Side-chain replacements in a minibinder against phosphoribosyl-AMP cyclohydrolase

The target was phosphoribosyl-AMP cyclohydrolase: MSPIPDLTYNADGLIPCIVQDVDTREVLMMAWMNAESLRLTLERGETVFWSRSRQELWHKGATSGNTQTLVNLRYDCDADTVLALVHPAGPACHTGERTCFYRSFDQGVSPAEIG

The starting binder was: SQADENFAPDQDMYRFTIALGHLSPADEAEFARIRDDFRAYLRGERPDISADDMVRRLKRFARLMRRAANGGQPDAADQ

Folding the sequences together gives this model.
């Protein structure tokens, strides 16, 4: 079991988390964690935040299925910001995951033939 | 609400900072600029902002929020 480092939480017990797609490197979102949501993130292997507006834990995508699978959780040298490298579970664009990938076939392949 | 799956930075980042009310006008302007740039980045409207640059901006944004929670005073980590 790896110990959680001594992080610098703010006066409300919160630390900001920047979420980045590990493959594309794009920044996806930023949200707050407290010590419990960070522990749950490590335990579940999926991001769990603290919602300041609702004052509750927020398991990203628990209802929709658009979860963020944790690949690595890092912190900066000041230990006051964490970076979550994730694989986001994205929904498909139209009818499912396969529909978005069919757009690469516009050179003479009908979508109906993939079926 | 339906926003649970689209948790927007401005719903939690901006409203709580304004409610604290401790940032200087210059810090508030910087906070708003980063918020607006991040929203545009997420919508694909700022391709000029690299992901690395966005991470740096969001670290500054987080420090402004911590400053607001600390009564407007920098703490030791704000060097």

All structures and changes in binding were predicted by a computational model, not measured.

The first variant, p.Met54Phe, replaced a methionine in binder helix 3 that lay against target Val27. Computed binding fell sharply, and the binder could not be placed reliably. A rigid ring probably fitted less well than the flexible methionine.

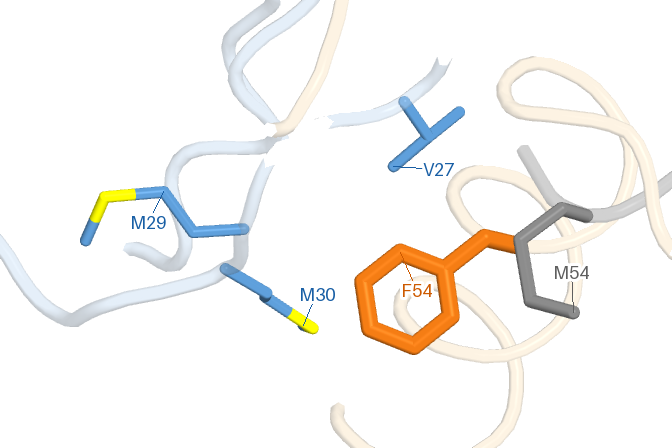
Replacement p.Met54Phe on the earlier pose, with the old side chain gray, the new one orange, and target Val27, Met29 and Met30 blue. Here and below, any dashes link polar atoms that lie close in one sampled model; the description keeps to bonds found in a majority of the models.

In p.Phe7Asp + p.Phe38Tyr + p.Leu58Arg + p.Ala77Gly, binder Phe7 had contacted target Ala31 and Trp58, Phe38 had covered target Val27, Met29 and Met30, and Leu58 had met target Ile18 and Met30. Loop residue Ala77 had only grazed the target. The variant ranked far worse and had no dependable pose. Charges on hydrophobic surfaces were a likely cause, though no replacement was isolated.

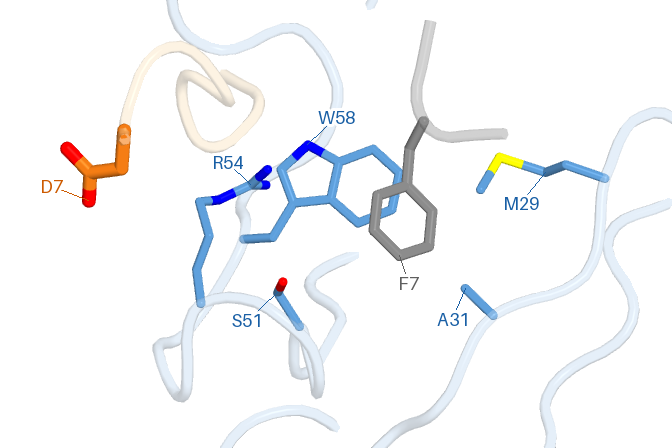
Replacement p.Phe7Asp on the earlier pose, near target Met29, Ala31 and Trp58.

Next, p.Leu20Lys + p.Phe38Ile + p.Met54Gly + p.Met65Glu altered binder Phe38 and Met54, both on target Val27, along with Met65, on target Trp32, and Leu20, which had no consistent partner. The modelled interaction got weaker and its geometry was uncertain. Lost nonpolar packing may have been responsible.

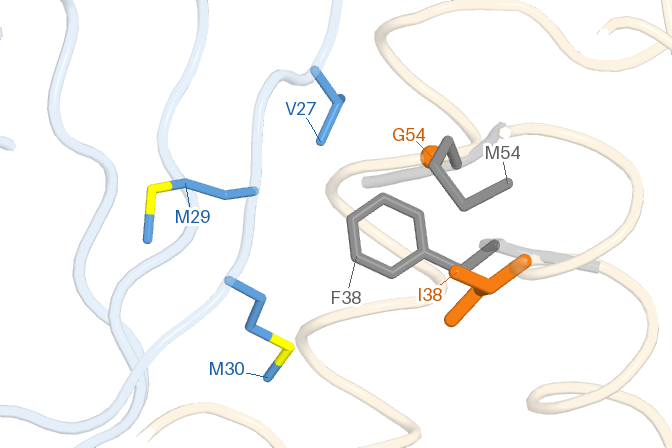
Replacements p.Phe38Ile + p.Met54Gly on the earlier pose, beside target Val27, Met29 and Met30.

With p.Val55Lys, a helix 3 valine resting on target Ile18 became lysine. This ranked far below the start, with no convincing placement. A long, charged side chain presumably suited that nonpolar strand surface poorly.

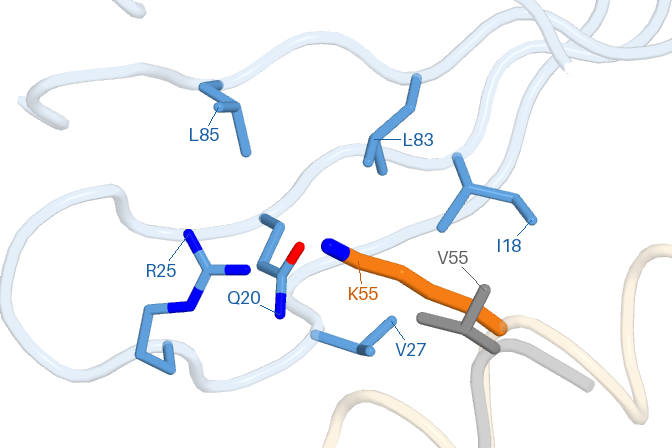
Replacement p.Val55Lys on the earlier pose, among target Ile18, Gln20, Val27 and Leu83.

Variant p.Met54Trp returned to the binder methionine on target Val27. Computed binding went down, and the pose was unresolved. Tryptophan cost less than the smaller phenylalanine had, so shape or flexibility may have mattered more than volume.

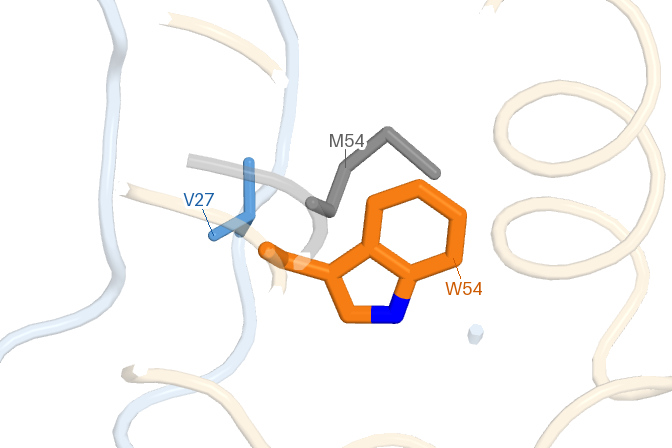
Replacement p.Met54Trp beside target Val27.

In helix 2, p.Tyr41Val replaced a tyrosine that lay on target Val27 and hydrogen-bonded to its backbone and to target Glu26. The modelled interaction became much weaker, leaving no trustworthy pose. Valine has neither the reach nor the hydroxyl for those bonds, which probably explained the loss.

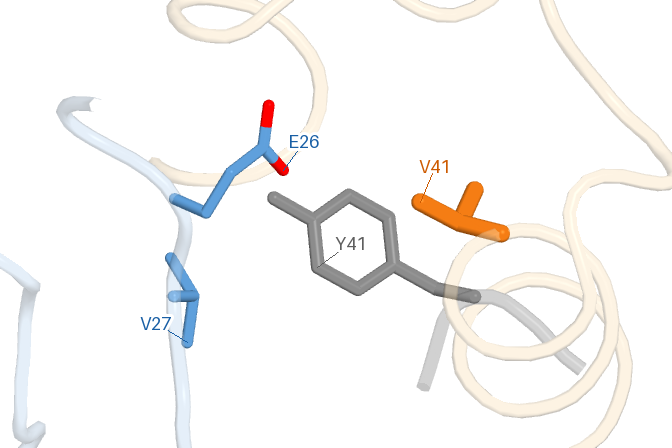
Replacement p.Tyr41Val on the earlier pose, with target Glu26 and Val27.

The start was also the parent of p.Phe16Asp + p.Arg63Lys + p.Ala69Glu + p.Asp78Asn. Binder Phe16 had leaned on target Arg52, and Arg63 had formed salt bridges with target Asp76, Asp78 and Asp80. Binder Ala69 had brushed target Ala11 and Asp12, while the binder's own Asp78 had no lasting contact. The variant ranked far better and became the best design so far, carrying all four replacements forward.

Binder Lys63 kept bridges to target Asp78 and Asp80, Glu69 hydrogen-bonded to target Asn10, Asp16 only skimmed target Arg52, and Asn78 stayed free. Gains elsewhere included a hydrogen bond from binder Glu5 to target Asn66. A better polar match was plausible, but no single replacement could be credited.

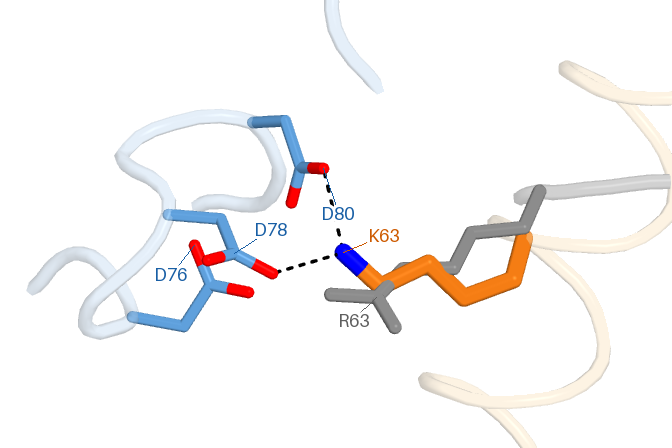
Replacement p.Arg63Lys facing target Asp76, Asp78 and Asp80.

On that background, p.Met13Ala shortened a helix 1 methionine nestled among target Pro16, Met30, Ala31 and Trp32. Computed binding dropped. Alanine made no persistent contact, the binder shifted, and its Glu5 lost the bond to target Asn66. A methyl group was probably too short to reach this hydrophobic patch.

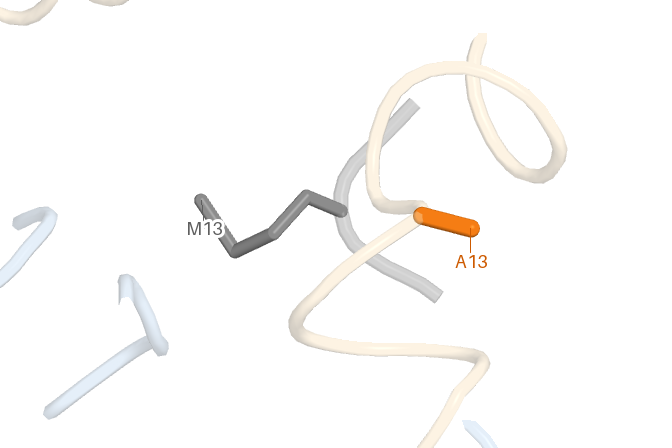
Replacement p.Met13Ala, with the old binder laid onto the new pose and no target residue near enough to draw.

In p.Ser1Thr + p.Asp12Glu + p.Val55Asp + p.Glu69Lys, binder Asp12 had hydrogen-bonded to target Arg52 and Ser53, and Glu69 to target Asn10. Binder Ser1 had just reached target Thr63, and Val55 had lightly touched target Ile18, Gln20 and Val27. The result ranked far worse, with no reliable placement. Charge at binder position 55 was again a suspect, although the other changes could have contributed.

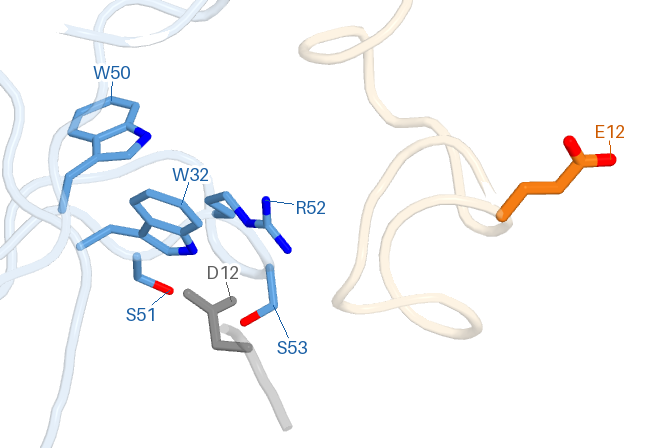
Replacement p.Asp12Glu on the earlier pose, near target Trp32, Arg52 and Ser53.

The replacement p.Leu42Pro changed a helix 2 leucine that sat against target Leu28. The modelled interaction weakened greatly. Proline did not hold that contact, the pose moved, and binder Tyr41 lost its bond to the backbone of target Val27. Lacking an amide hydrogen, proline may also have distorted the helix.

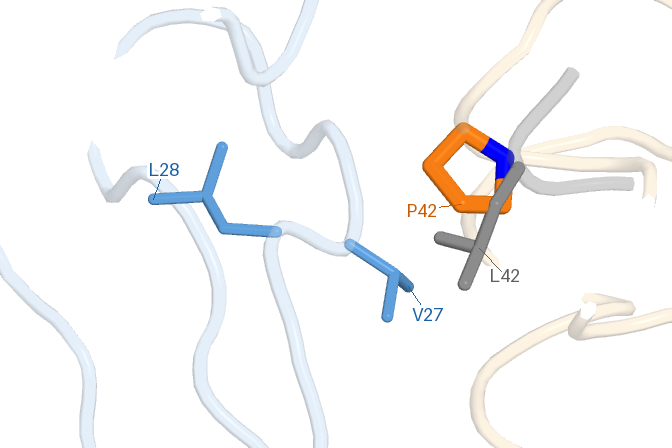
Replacement p.Leu42Pro beside target Val27 and Leu28.

Before p.Pro9Glu + p.Gln11Asn + p.Asp12Glu + p.Ala51Pro, binder Pro9 had contacted target Met29 and Trp58, Asp12 had held target Arg52 and Ser53, and Ala51 had met target Arg25. Binder Gln11 had no regular partner. Computed binding was essentially unchanged, and the variant was not kept. In a shifted pose, binder Glu9 retained target Trp58, Glu12 retained target Ser53, and Pro51 reached target Arg25 and Glu26, while binder Phe7 lost packing. Gains and losses may have cancelled.

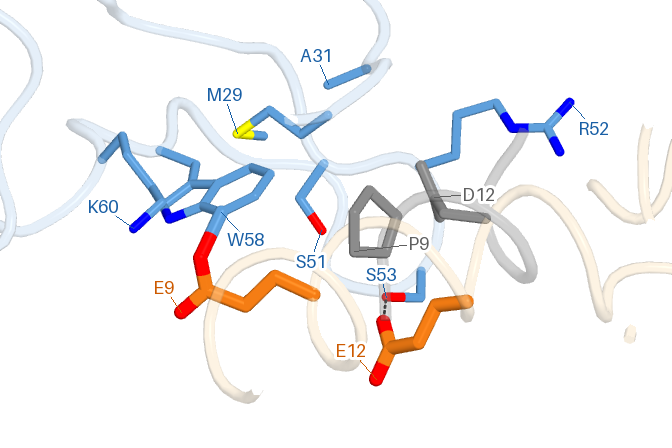
Replacements p.Pro9Glu + p.Asp12Glu with target Met29, Arg52, Ser53 and Trp58.

Then came p.Gln2Asp + p.Ala51Pro + p.Lys59His + p.Glu69Ala. Binder Gln2 had no stable contact, Ala51 lay on target Arg25, Lys59 grazed target Ile18 and Asp76, and Glu69 bonded to target Asn10. This variant ranked better and became the best design so far.

Binder His59 hydrogen-bonded to target Asp76 and lay against target Thr81, and Pro51 again added target Glu26. Binder Asp2 and the restored Ala69 had no steady partners, and binder Asp12 lost hydrogen bonds to target Arg52. A closer fit along helix 3 may have outweighed the lost bonds, though the contributions could not be separated.

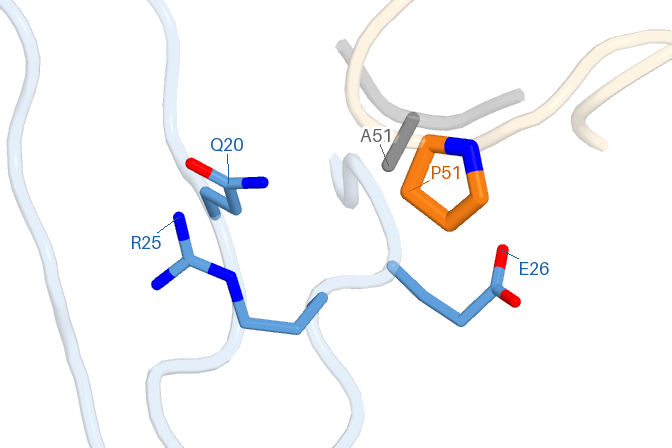
Replacement p.Ala51Pro near target Gln20, Arg25 and Glu26.

Variant p.His59Arg exchanged only that histidine, which contacted target Asp76 and Thr81. Computed binding went down. Arginine formed a salt bridge with target Asp76 but gave up target Thr81, and binder Met65 and Arg66 lost contacts with target Pro16 and Thr8, respectively. The compact ring's fit seemed to matter more than a full positive charge.

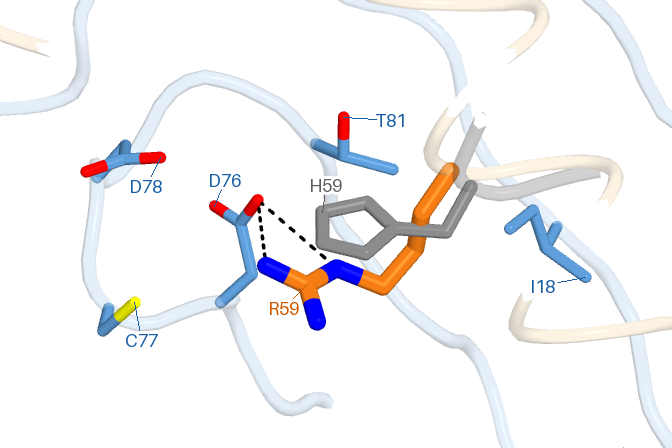
Replacement p.His59Arg with target Ile18, Asp76 and Thr81.

For p.Pro9Val + p.Asp16Gln + p.Met54Tyr + p.Val55Tyr, the parent had binder Pro9 on target Ala31 and Trp58, Asp16 now salt-bridged to target Arg52, Met54 on target Val27, and Val55 loosely against target Ile18. The modelled interaction got far weaker. Packing persisted, with binder Tyr55 engaging target Ile18 and Leu83, but Gln16 lost the salt bridge. That loss and another ring at binder position 54 were possible causes, although the contacts did not clearly explain so large a drop.

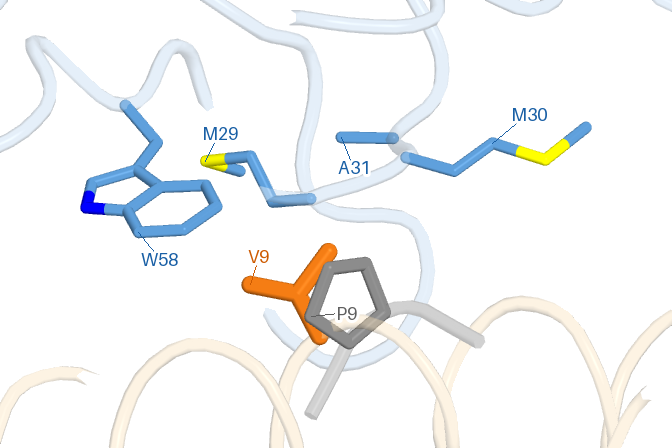
Replacement p.Pro9Val near target Met29, Ala31 and Trp58.

The set p.Ser1Met + p.Asp12Phe + p.Asp27Glu + p.Val55Ile changed lightly engaged positions. Binder Ser1 had skimmed target Thr63, Asp12 target Arg52 and Ser53, and Val55 the surface around target Ile18, while binder Asp27 had no fixed partner. It ranked worse. Binder Phe12 settled on target Met30 and Ala31 and Ile55 on target Val27, but the pose shifted and binder Pro9 and Met13 lost packing. The new ring may have competed with its neighbours for the same surface.

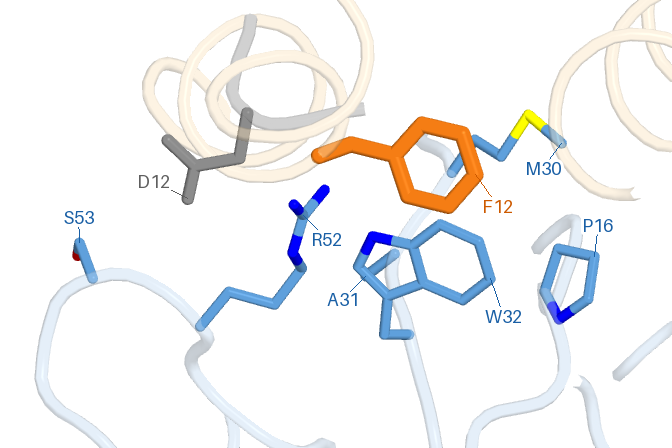
Replacement p.Asp12Phe among target Met30, Ala31, Arg52 and Ser53.

In helix 1, p.Asp10Leu replaced an aspartate that scarcely reached target Met30. Computed binding went up, and the replacement was kept. Leucine packed against target Met30, and binder Asn6 gained a hydrogen bond to target Lys60. A nonpolar side chain probably suited the methionine better than a carboxylate did.

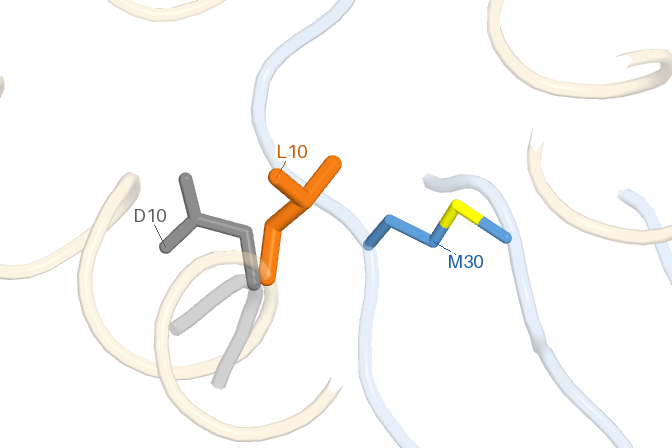
Replacement p.Asp10Leu beside target Met30.

That variant was the best overall and ranked far better than the start, with a confidently predicted interface. It carried p.Gln2Asp + p.Asp10Leu + p.Phe16Asp + p.Ala51Pro + p.Lys59His + p.Arg63Lys + p.Asp78Asn.

Its sequence was: SDADENFAPLQDMYRDTIALGHLSPADEAEFARIRDDFRAYLRGERPDISPDDMVRRLHRFAKLMRRAANGGQPDAANQ

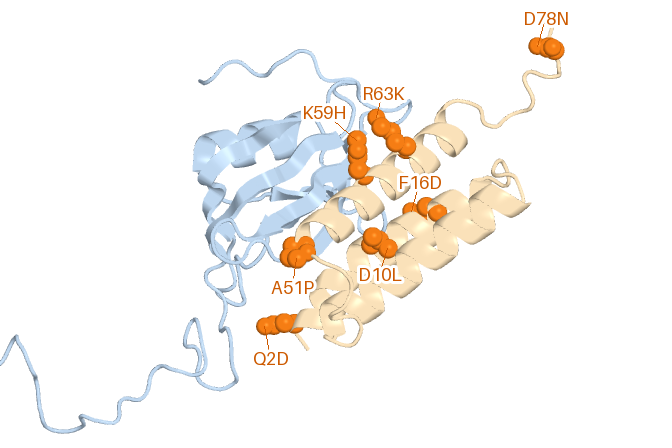
The final complex, with the target pale blue, the binder pale orange, and side chains that differ from the start as orange spheres.

Taken together, the predictions favored nonpolar cover for the target's strands, at Pro16, Ile18 and the stretch from Val27 to Trp32. Single replacements supported binder Leu10, Met13, Leu42, Met54 and Val55, plus Tyr41 with its hydrogen-bonding hydroxyl. Binder Phe38, Leu58 and Met65 shared that surface but were changed only in groups. Around it, the predictions favored histidine over arginine at binder position 59 and, on less direct evidence, binder Lys63 and Arg66 facing the target's aspartates, Asp16 facing target Arg52, and Pro51 against target Arg25 and Glu26. On the binder, they argued against aromatic rings at 54, charge at 55, short side chains at 13 or 41, and proline at 42.